# Side-chain replacements in a minibinder against a bleomycin resistance protein

The target was a bleomycin resistance protein from unclassified Caldilineaceae.

Target sequence: MTDTAKFLVSTCIVPCNDLPKSRDFYVDLGFEISYEQADYAILRKDDVSLHVTFSEGWYIDPKLNNTQIRIETDNVDALYAKCQELDIIHPNGPLALKPWGSKEFTILDPDNACIAFYQEMA

Starting binder sequence: QRRPTVAELLARGHNDLEALERAVQIAWQNSLGYGPKDRDPLGRPPYEQVAEFFKENPELLERFRASRRR

Folding the sequences together gives this model.
């Protein structure tokens, strides 16, 4: 019996202004719907889980959205090409090898939440 | 309490990988147009400060990269 506790996983819950629109955005990225109600969706891709929530009367001003998510991927080049096709790349976040050793790019969701995808390079 | 500047974090970075992690996070946010706009005495923004630090300290870059692997 151990007297310590491991944290095993963390799940992001992303607020949105339009549940179907945000749900479709993440499905286009490659997430699958695990659960959906009118105001909530649970999405999963491989080992990554992401929830999207809508609250009536709770407007998210896209100019003030400070949500920032970083997702590691094993193939950032292929994902970048897909996201270029979807025209969702953050204007300041094109794919580049960063000085800290990862190759990264950033997208904006429909309410301007920032999502960076990165791959650690050998 | 006042947030340390990127320059202060990098100065600690020779002995503090968490300070390097914070400096990198600030540089990333700044490169997207967000977050702190700390400039060093040469007028360099956070991204350039971090880039130059790792260029000058490649051993610390390798230790930083290793600390992110599991």
């Amino acid at each position: 019996m151990t007297d310590t506790a491991k944290f095993l996983v963390s799940t992001c819950i992303v607020p949105c202004n339009d549940l179907p629109k945000s749900r479709d955005f993440y499905v286009d990225l490659g997430f699958e719907i695990s659960y959906e109600q009118a105001d909530y969706a649970i999405l999963r891709k491989d080992d990554v889980s992401l929830h999207v929530t809508f609250s009536e009367g709770w407007y998210i001003d896209p100019k003030l959205n400070n949500t920032q998510i970083r997702i590691e991927t094993d193939n950032v080049d292929a994902l970048y090409a897909k996201c270029q096709e979807l025209d969702i790349i953050h204007p300041n976040g094109p794919l580049a090898l960063k000085p800290w050793g990862s190759k990264e790019f950033t997208i904006l969701d429909p309410d301007n939440a920032c999502i960076a995808f990165y791959q650690e390079m050998a | 309490q006042r947030r340390p500047t990127v320059a202060e974090l990098l100065a600690r970075g020779h002995n503090d990988l968490e300070a390097l992690e914070r400096a990198v996070q600030i540089a990333w946010q700044n490169s997207l147009g967000y977050g702190p706009k700390d400039r060093d005495p040469l007028g360099r923004p956070p991204y350039e400060q971090v880039a130059e630090f790792f260029k000058e300290n490649p051993e610390l870059l390798e230790r930083f990269r290793a600390s992110r692997r599991r």

All structures and outcomes described here were predicted by computation, and none was measured in an experiment.

(1) The first candidate introduced A27I and L32R into helix 2 of the starting binder, the initial reference. Ala27 had grazed the target's Trp100, while Leu32 lay against target His90, Asn92 and Thr106, with a backbone hydrogen bond to Asn92. Predicted affinity decreased sharply, and no reliable binding mode emerged. Crowding near Trp100 or partial burial of the arginine's charge could have been responsible.

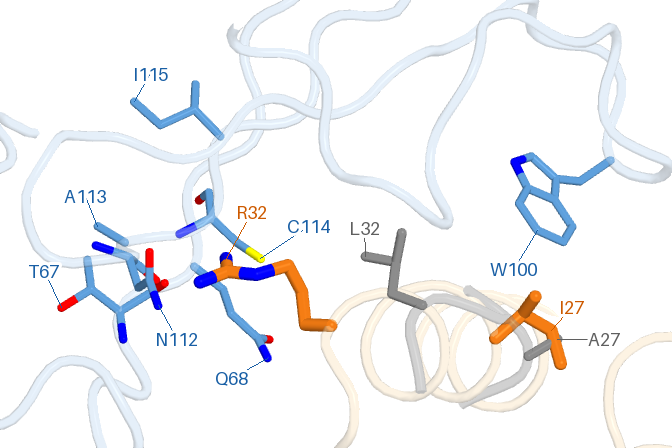
L32R and A27I overlaid on the reference near target Gln68, Trp100 and Cys114, with old side chains in gray, new ones in orange and target residues in blue. In every panel, a dashed line is a polar contact in that particular model; the description keeps to bonds found in a majority of the models.

(2) Q1R altered the binder's N-terminus, which had no lasting target contact, while Y47D and A51E altered helix 3, where Tyr47 covered target Pro99 and Trp100 and Ala51 met Pro99. The candidate scored far below the reference and could not be placed with confidence. Carboxylates are costly to strip of water, and these two nonpolar rings probably offered little in return.

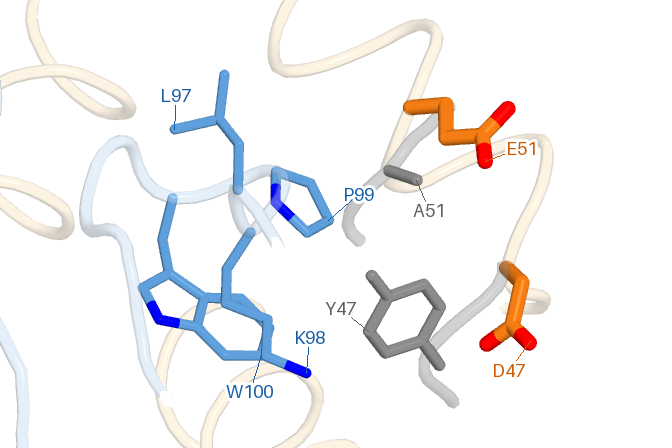
Y47D and A51E overlaid on the reference beside target Lys98, Pro99 and Trp100.

(3) Y34F was combined with R65A and R68E. The binder's loop residue Tyr34 had hydrogen-bonded to target His90 and touched Cys114. On helix 4, Arg65 met target Gly101 and bonded to the backbone of Met121 and Ala122, while Arg68 formed a salt bridge with target Glu120, close to the like charge of Arg70. This was a much poorer predicted binder, with no dependable pose. Removing several polar anchors together may have outweighed any relief of charge repulsion.

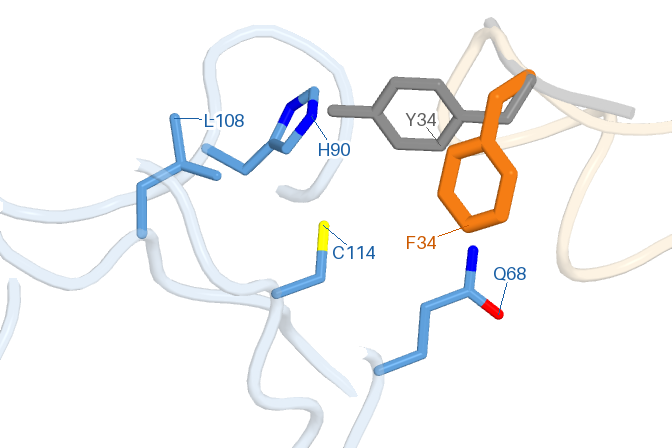
Y34F overlaid on the reference among target Gln68, His90, Leu108 and Cys114.

(4) S31A removed a hydroxyl from a helix 2 residue that brushed target Asn92, and R65F and R68L placed hydrophobic groups where the arginines had engaged the target's C-terminal residues. Predicted affinity fell steeply, leaving the binding geometry uncertain. Neither phenylalanine nor leucine can supply a side-chain hydrogen bond or salt bridge, a plausible source of the loss.

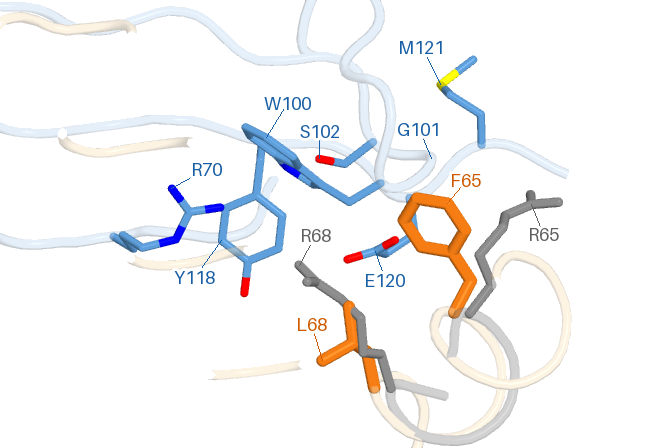
R65F and R68L overlaid on the reference near target Arg70, Gly101, Glu120 and Met121.

(5) V24L enlarged a helix 2 residue resting on target Trp100, and R68Y replaced the binder's partner for target Glu120. The candidate scored below the reference. Its contacts could not be assigned reliably, so crowding at the tryptophan and loss of the salt bridge both remained possible explanations.

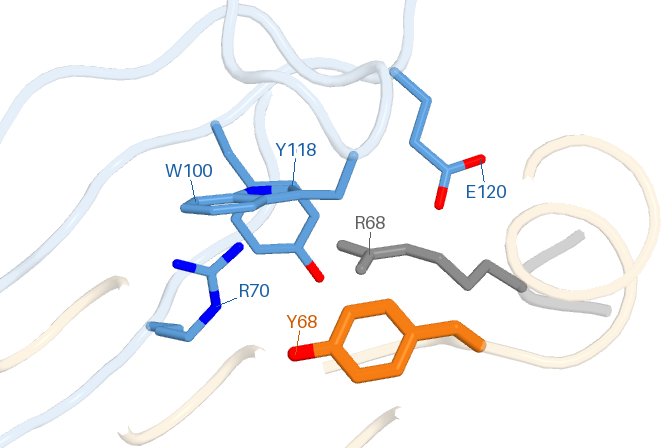
R68Y with target Arg70, Trp100, Tyr118 and Glu120.

(6) V24I and F54Y changed two binder residues touching target Trp100, from helices 2 and 3 respectively, and R65Q shortened the side chain that reached the target's terminal backbone. The result was a far poorer predicted binder without a credible pose. The added methyl and hydroxyl groups may have disturbed the fit around the indole, or glutamine may have lacked the necessary reach and charge.

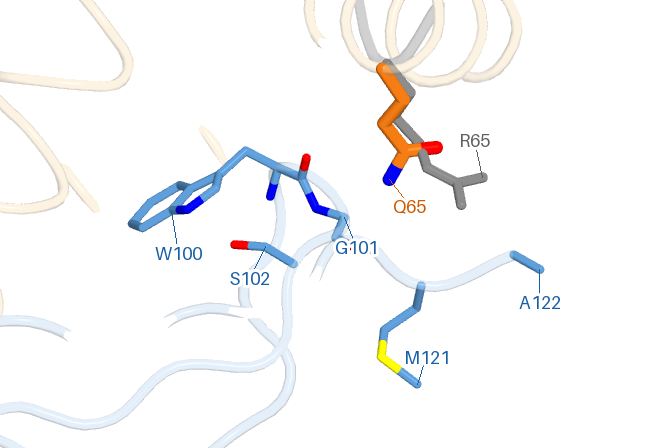
R65Q overlaid on the reference near target Gly101, Met121 and Ala122.

(7) Q29E introduced a charge where binder Gln29, on helix 2, hydrogen-bonded to target Gln68. It came with K55R and E62A, on helices 3 and 4, at sites without persistent target contacts. Predicted affinity was essentially unchanged, and the starting design remained the reference. Glu29 kept the bond to Gln68, presumably because a carboxylate can also accept a hydrogen bond, while Arg55 and Ala62 stayed out of the interface.

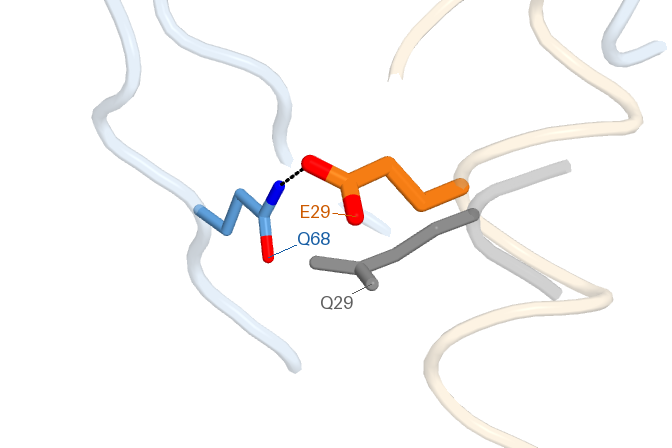
Q29E beside target Gln68.

(8) V24A, L32R and R65I altered the binder's contacts with three parts of the target: Trp100, the patch around His90 and Thr106, and the terminal backbone. This candidate scored far below the reference, and its placement was unresolved. As in the first candidate, arginine may have been ill suited to the leucine's site, although either accompanying replacement could also have done harm.

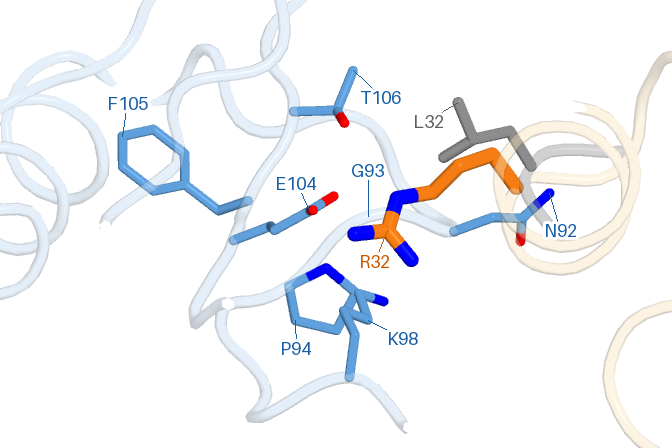
L32R overlaid on the reference near target Asn92, Lys98, Glu104 and Thr106.

(9) N15Q and Q25N exchanged amides on helices 1 and 2 that made no steady contact, while Q29W replaced the binder's hydrogen-bond partner for target Gln68. Predicted affinity increased, and this candidate became the reference. Trp29 lay against target Gln68 and Cys114, its neighbor Trp28 gained a hydrogen bond to target Thr106, and the two amides remained unengaged. The broad indole surface probably more than repaid the lost bond, though Q29W was never tested alone.

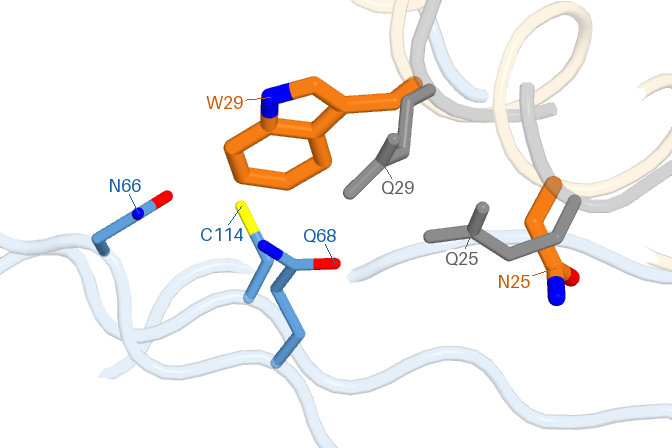
Q29W and Q25N with target Asn66, Gln68 and Cys114.

(10) W28D and R65W were introduced together. Binder Trp28 had spanned target Gln68, Trp100 and Ala116 while bonding to Thr106, and Arg65 had bonded to the backbone of target Met121. The candidate was a much poorer predicted binder and gave no trustworthy complex. A small, charged aspartate would likely leave a gap in the middle of the interface, but its effect could not be separated from that of losing the arginine.

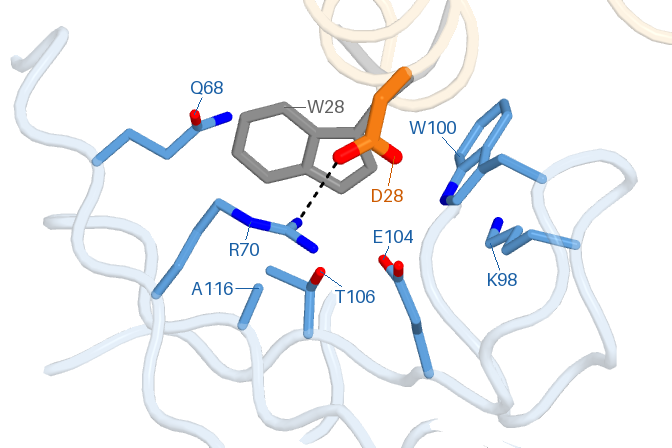
W28D among target Gln68, Trp100, Thr106 and Ala116.

(11) V24Y placed an aromatic ring where valine had touched target Trp100, and R69Y placed another at a helix 4 position with no regular target partner. Predicted affinity decreased greatly, despite several new contacts. Tyr24 met Trp100 and hydrogen-bonded to target Arg70, Tyr69 touched and bonded to target Glu120, and binder Arg65 reached both Trp100 and Glu120. However, the binder's Phe54 and Phe64 lost Trp100, and Trp28 lost its bond to target Thr106. This suggested that the bulky Tyr24 had disrupted packing worth more than the added polar contacts.

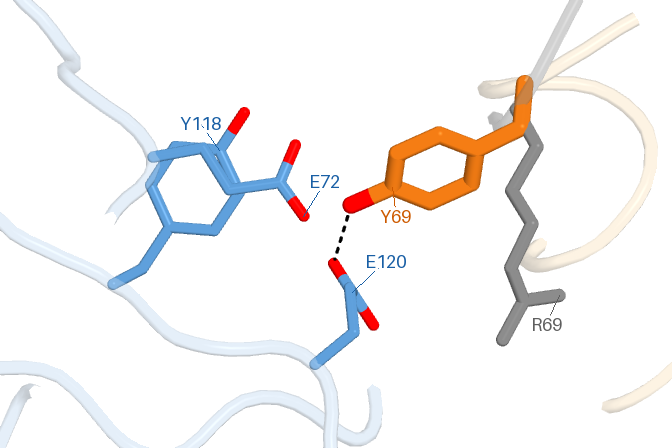
R69Y beside target Glu72, Tyr118 and Glu120.

(12) Y34L replaced the loop tyrosine that bonded to target His90 and leaned on both His90 and Cys114, while R65Q replaced the arginine bonded to target Met121. The candidate scored far below the reference, with no well-defined pose. Leucine lacks both the ring and the hydroxyl, which may have mattered, but R65Q had also appeared in an earlier large loss.

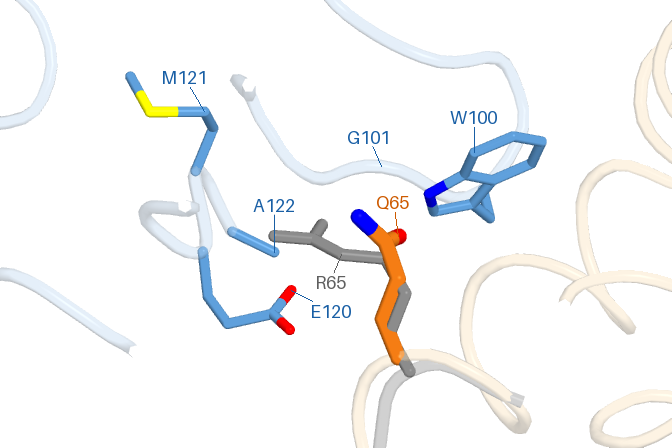
R65Q with target Gly101, Glu120, Met121 and Ala122.

(13) F53L and E62A reduced two side chains, on helices 3 and 4, that had no stable contact with the target. This was a better predicted binder and was adopted as the reference. Neither new residue joined the interface, but binder Arg65 gained a salt bridge with target Glu120. Removing the nearby Glu62 may have freed that arginine. Yet E62A had brought no evident gain in the seventh candidate, so the contacts left the cause unsettled.

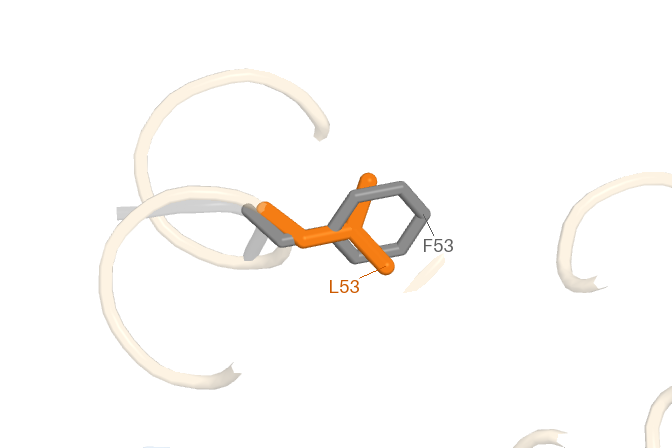
F53L in the binder, with no target residue near enough to be drawn.

(14) L32A, Y47V and L61I changed the size or branching of three packing residues. Leu32 had rested on target His90 and Thr106, Tyr47 on target Pro99 and Trp100, and Leu61, from helix 4, on Trp100. Predicted affinity dropped markedly, and the binder could not be positioned reliably. All three new residues were nonpolar, which implied that these sites needed adequate reach and shape as well as hydrophobicity.

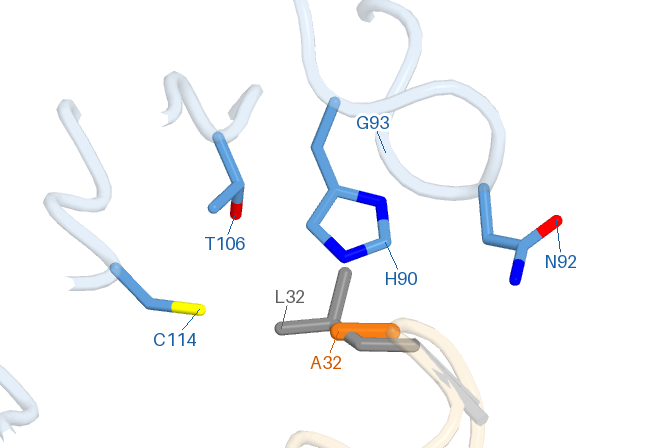
L32A overlaid on the reference near target His90, Asn92 and Thr106.

(15) P4L, in the binder's N-terminal loop, and S67W, on helix 4, replaced residues without sustained target contacts. The candidate scored about level with the reference and was not retained. Neither new side chain engaged the target, so the extra hydrophobic surface apparently went unused.

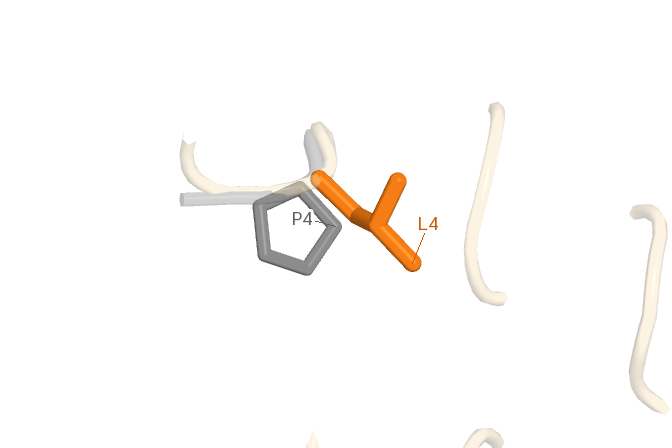
P4L in the binder, with no target residue close enough to show.

(16) S31D added a charge where serine had lightly touched target Asn92, Y47L exchanged the ring lying on target Pro99 and Trp100 for an aliphatic group, and E56K reversed a helix 3 charge outside the interface. Predicted affinity increased, and all three were carried into the new reference. Asp31 formed a salt bridge with target Lys98, Leu47 preserved both of the tyrosine's contacts, and Lys56 remained unengaged. Binder Val50 now reached Trp100, and Phe54 reached Pro99. Charge pairing and a closer fit of helix 3 may both have contributed.

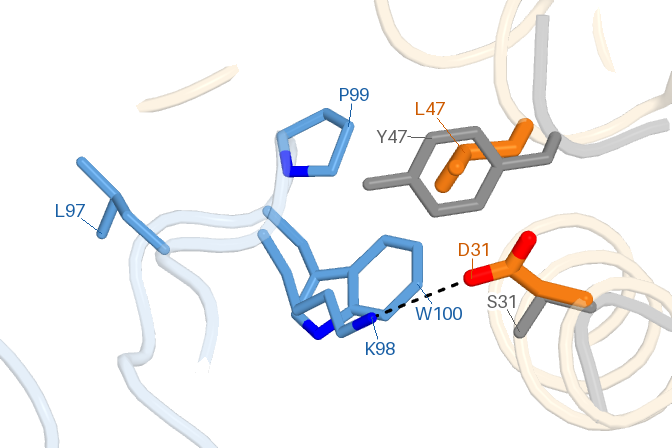
Y47L and S31D with target Lys98, Pro99 and Trp100.

(17) Q15D changed a noncontacting helix 1 residue, D31S removed the binder's partner for target Lys98, and L47E put a carboxylate where leucine had covered target Pro99 and Trp100. The candidate was a poorer predicted binder. Glu47 took over the salt bridge and still touched Pro99, but no longer Trp100, while Ser31 only grazed target Asn92 and Lys98. Binder Val50 and Phe64 lost Trp100, and Phe54 lost Pro99. Pairing with Lys98 from position 47 therefore seemed to come at the expense of nonpolar packing.

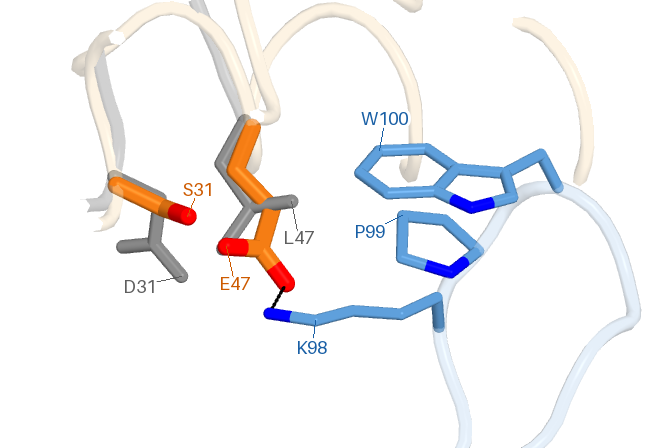
L47E and D31S with target Lys98, Pro99 and Trp100.

The sixteenth candidate was the best overall. It carried N15Q, Q25N, Q29W, S31D, Y47L, F53L, E56K and E62A, scored far above the starting design, and had a confidently predicted interface.

Final binder sequence: QRRPTVAELLARGHQDLEALERAVNIAWWNDLGYGPKDRDPLGRPPLEQVAELFKKNPELLARFRASRRR

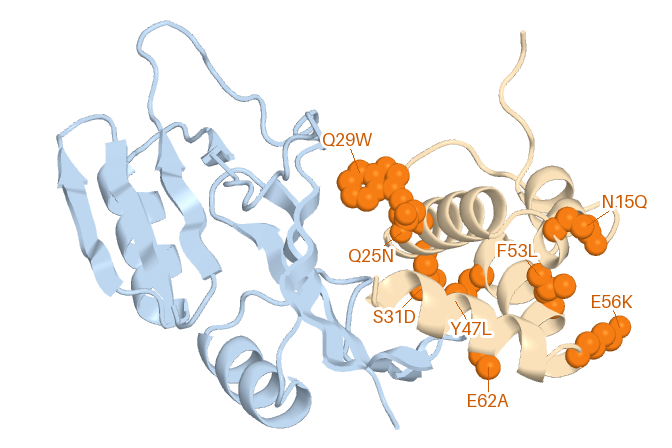
The whole final complex, with the target in pale blue, the binder in pale orange and side chains that differ from the start as orange spheres.

The predictions favored a close-fitting nonpolar enclosure for the target's Pro99 and Trp100, built from binder Val24, Trp28, Leu47, Val50, Ala51, Phe54, Leu61 and Phe64. Beside it, they favored broad aromatic surfaces at binder positions 28 and 29 over the target strands bearing Gln68, Cys114 and Ala116, a leucine at 32 against target His90 and Thr106, and a tyrosine at 34 able to bond to His90. The preferred charge pairs joined binder Asp31 to target Lys98 and binder Arg65 to target Glu120, with that arginine also bonding to the target backbone at Gly101 and Met121.

The predictions disfavored candidates that put charges at binder positions 28, 32, 47 or 51, resized Val24, or replaced Tyr34, Arg65 or Arg68, although the final contacts did not explain the value of Arg68. Because replacements were always made in groups, these preferences remained inferences. Taken together, they favored new polar contacts only where the packing around the target's Trp100 was preserved.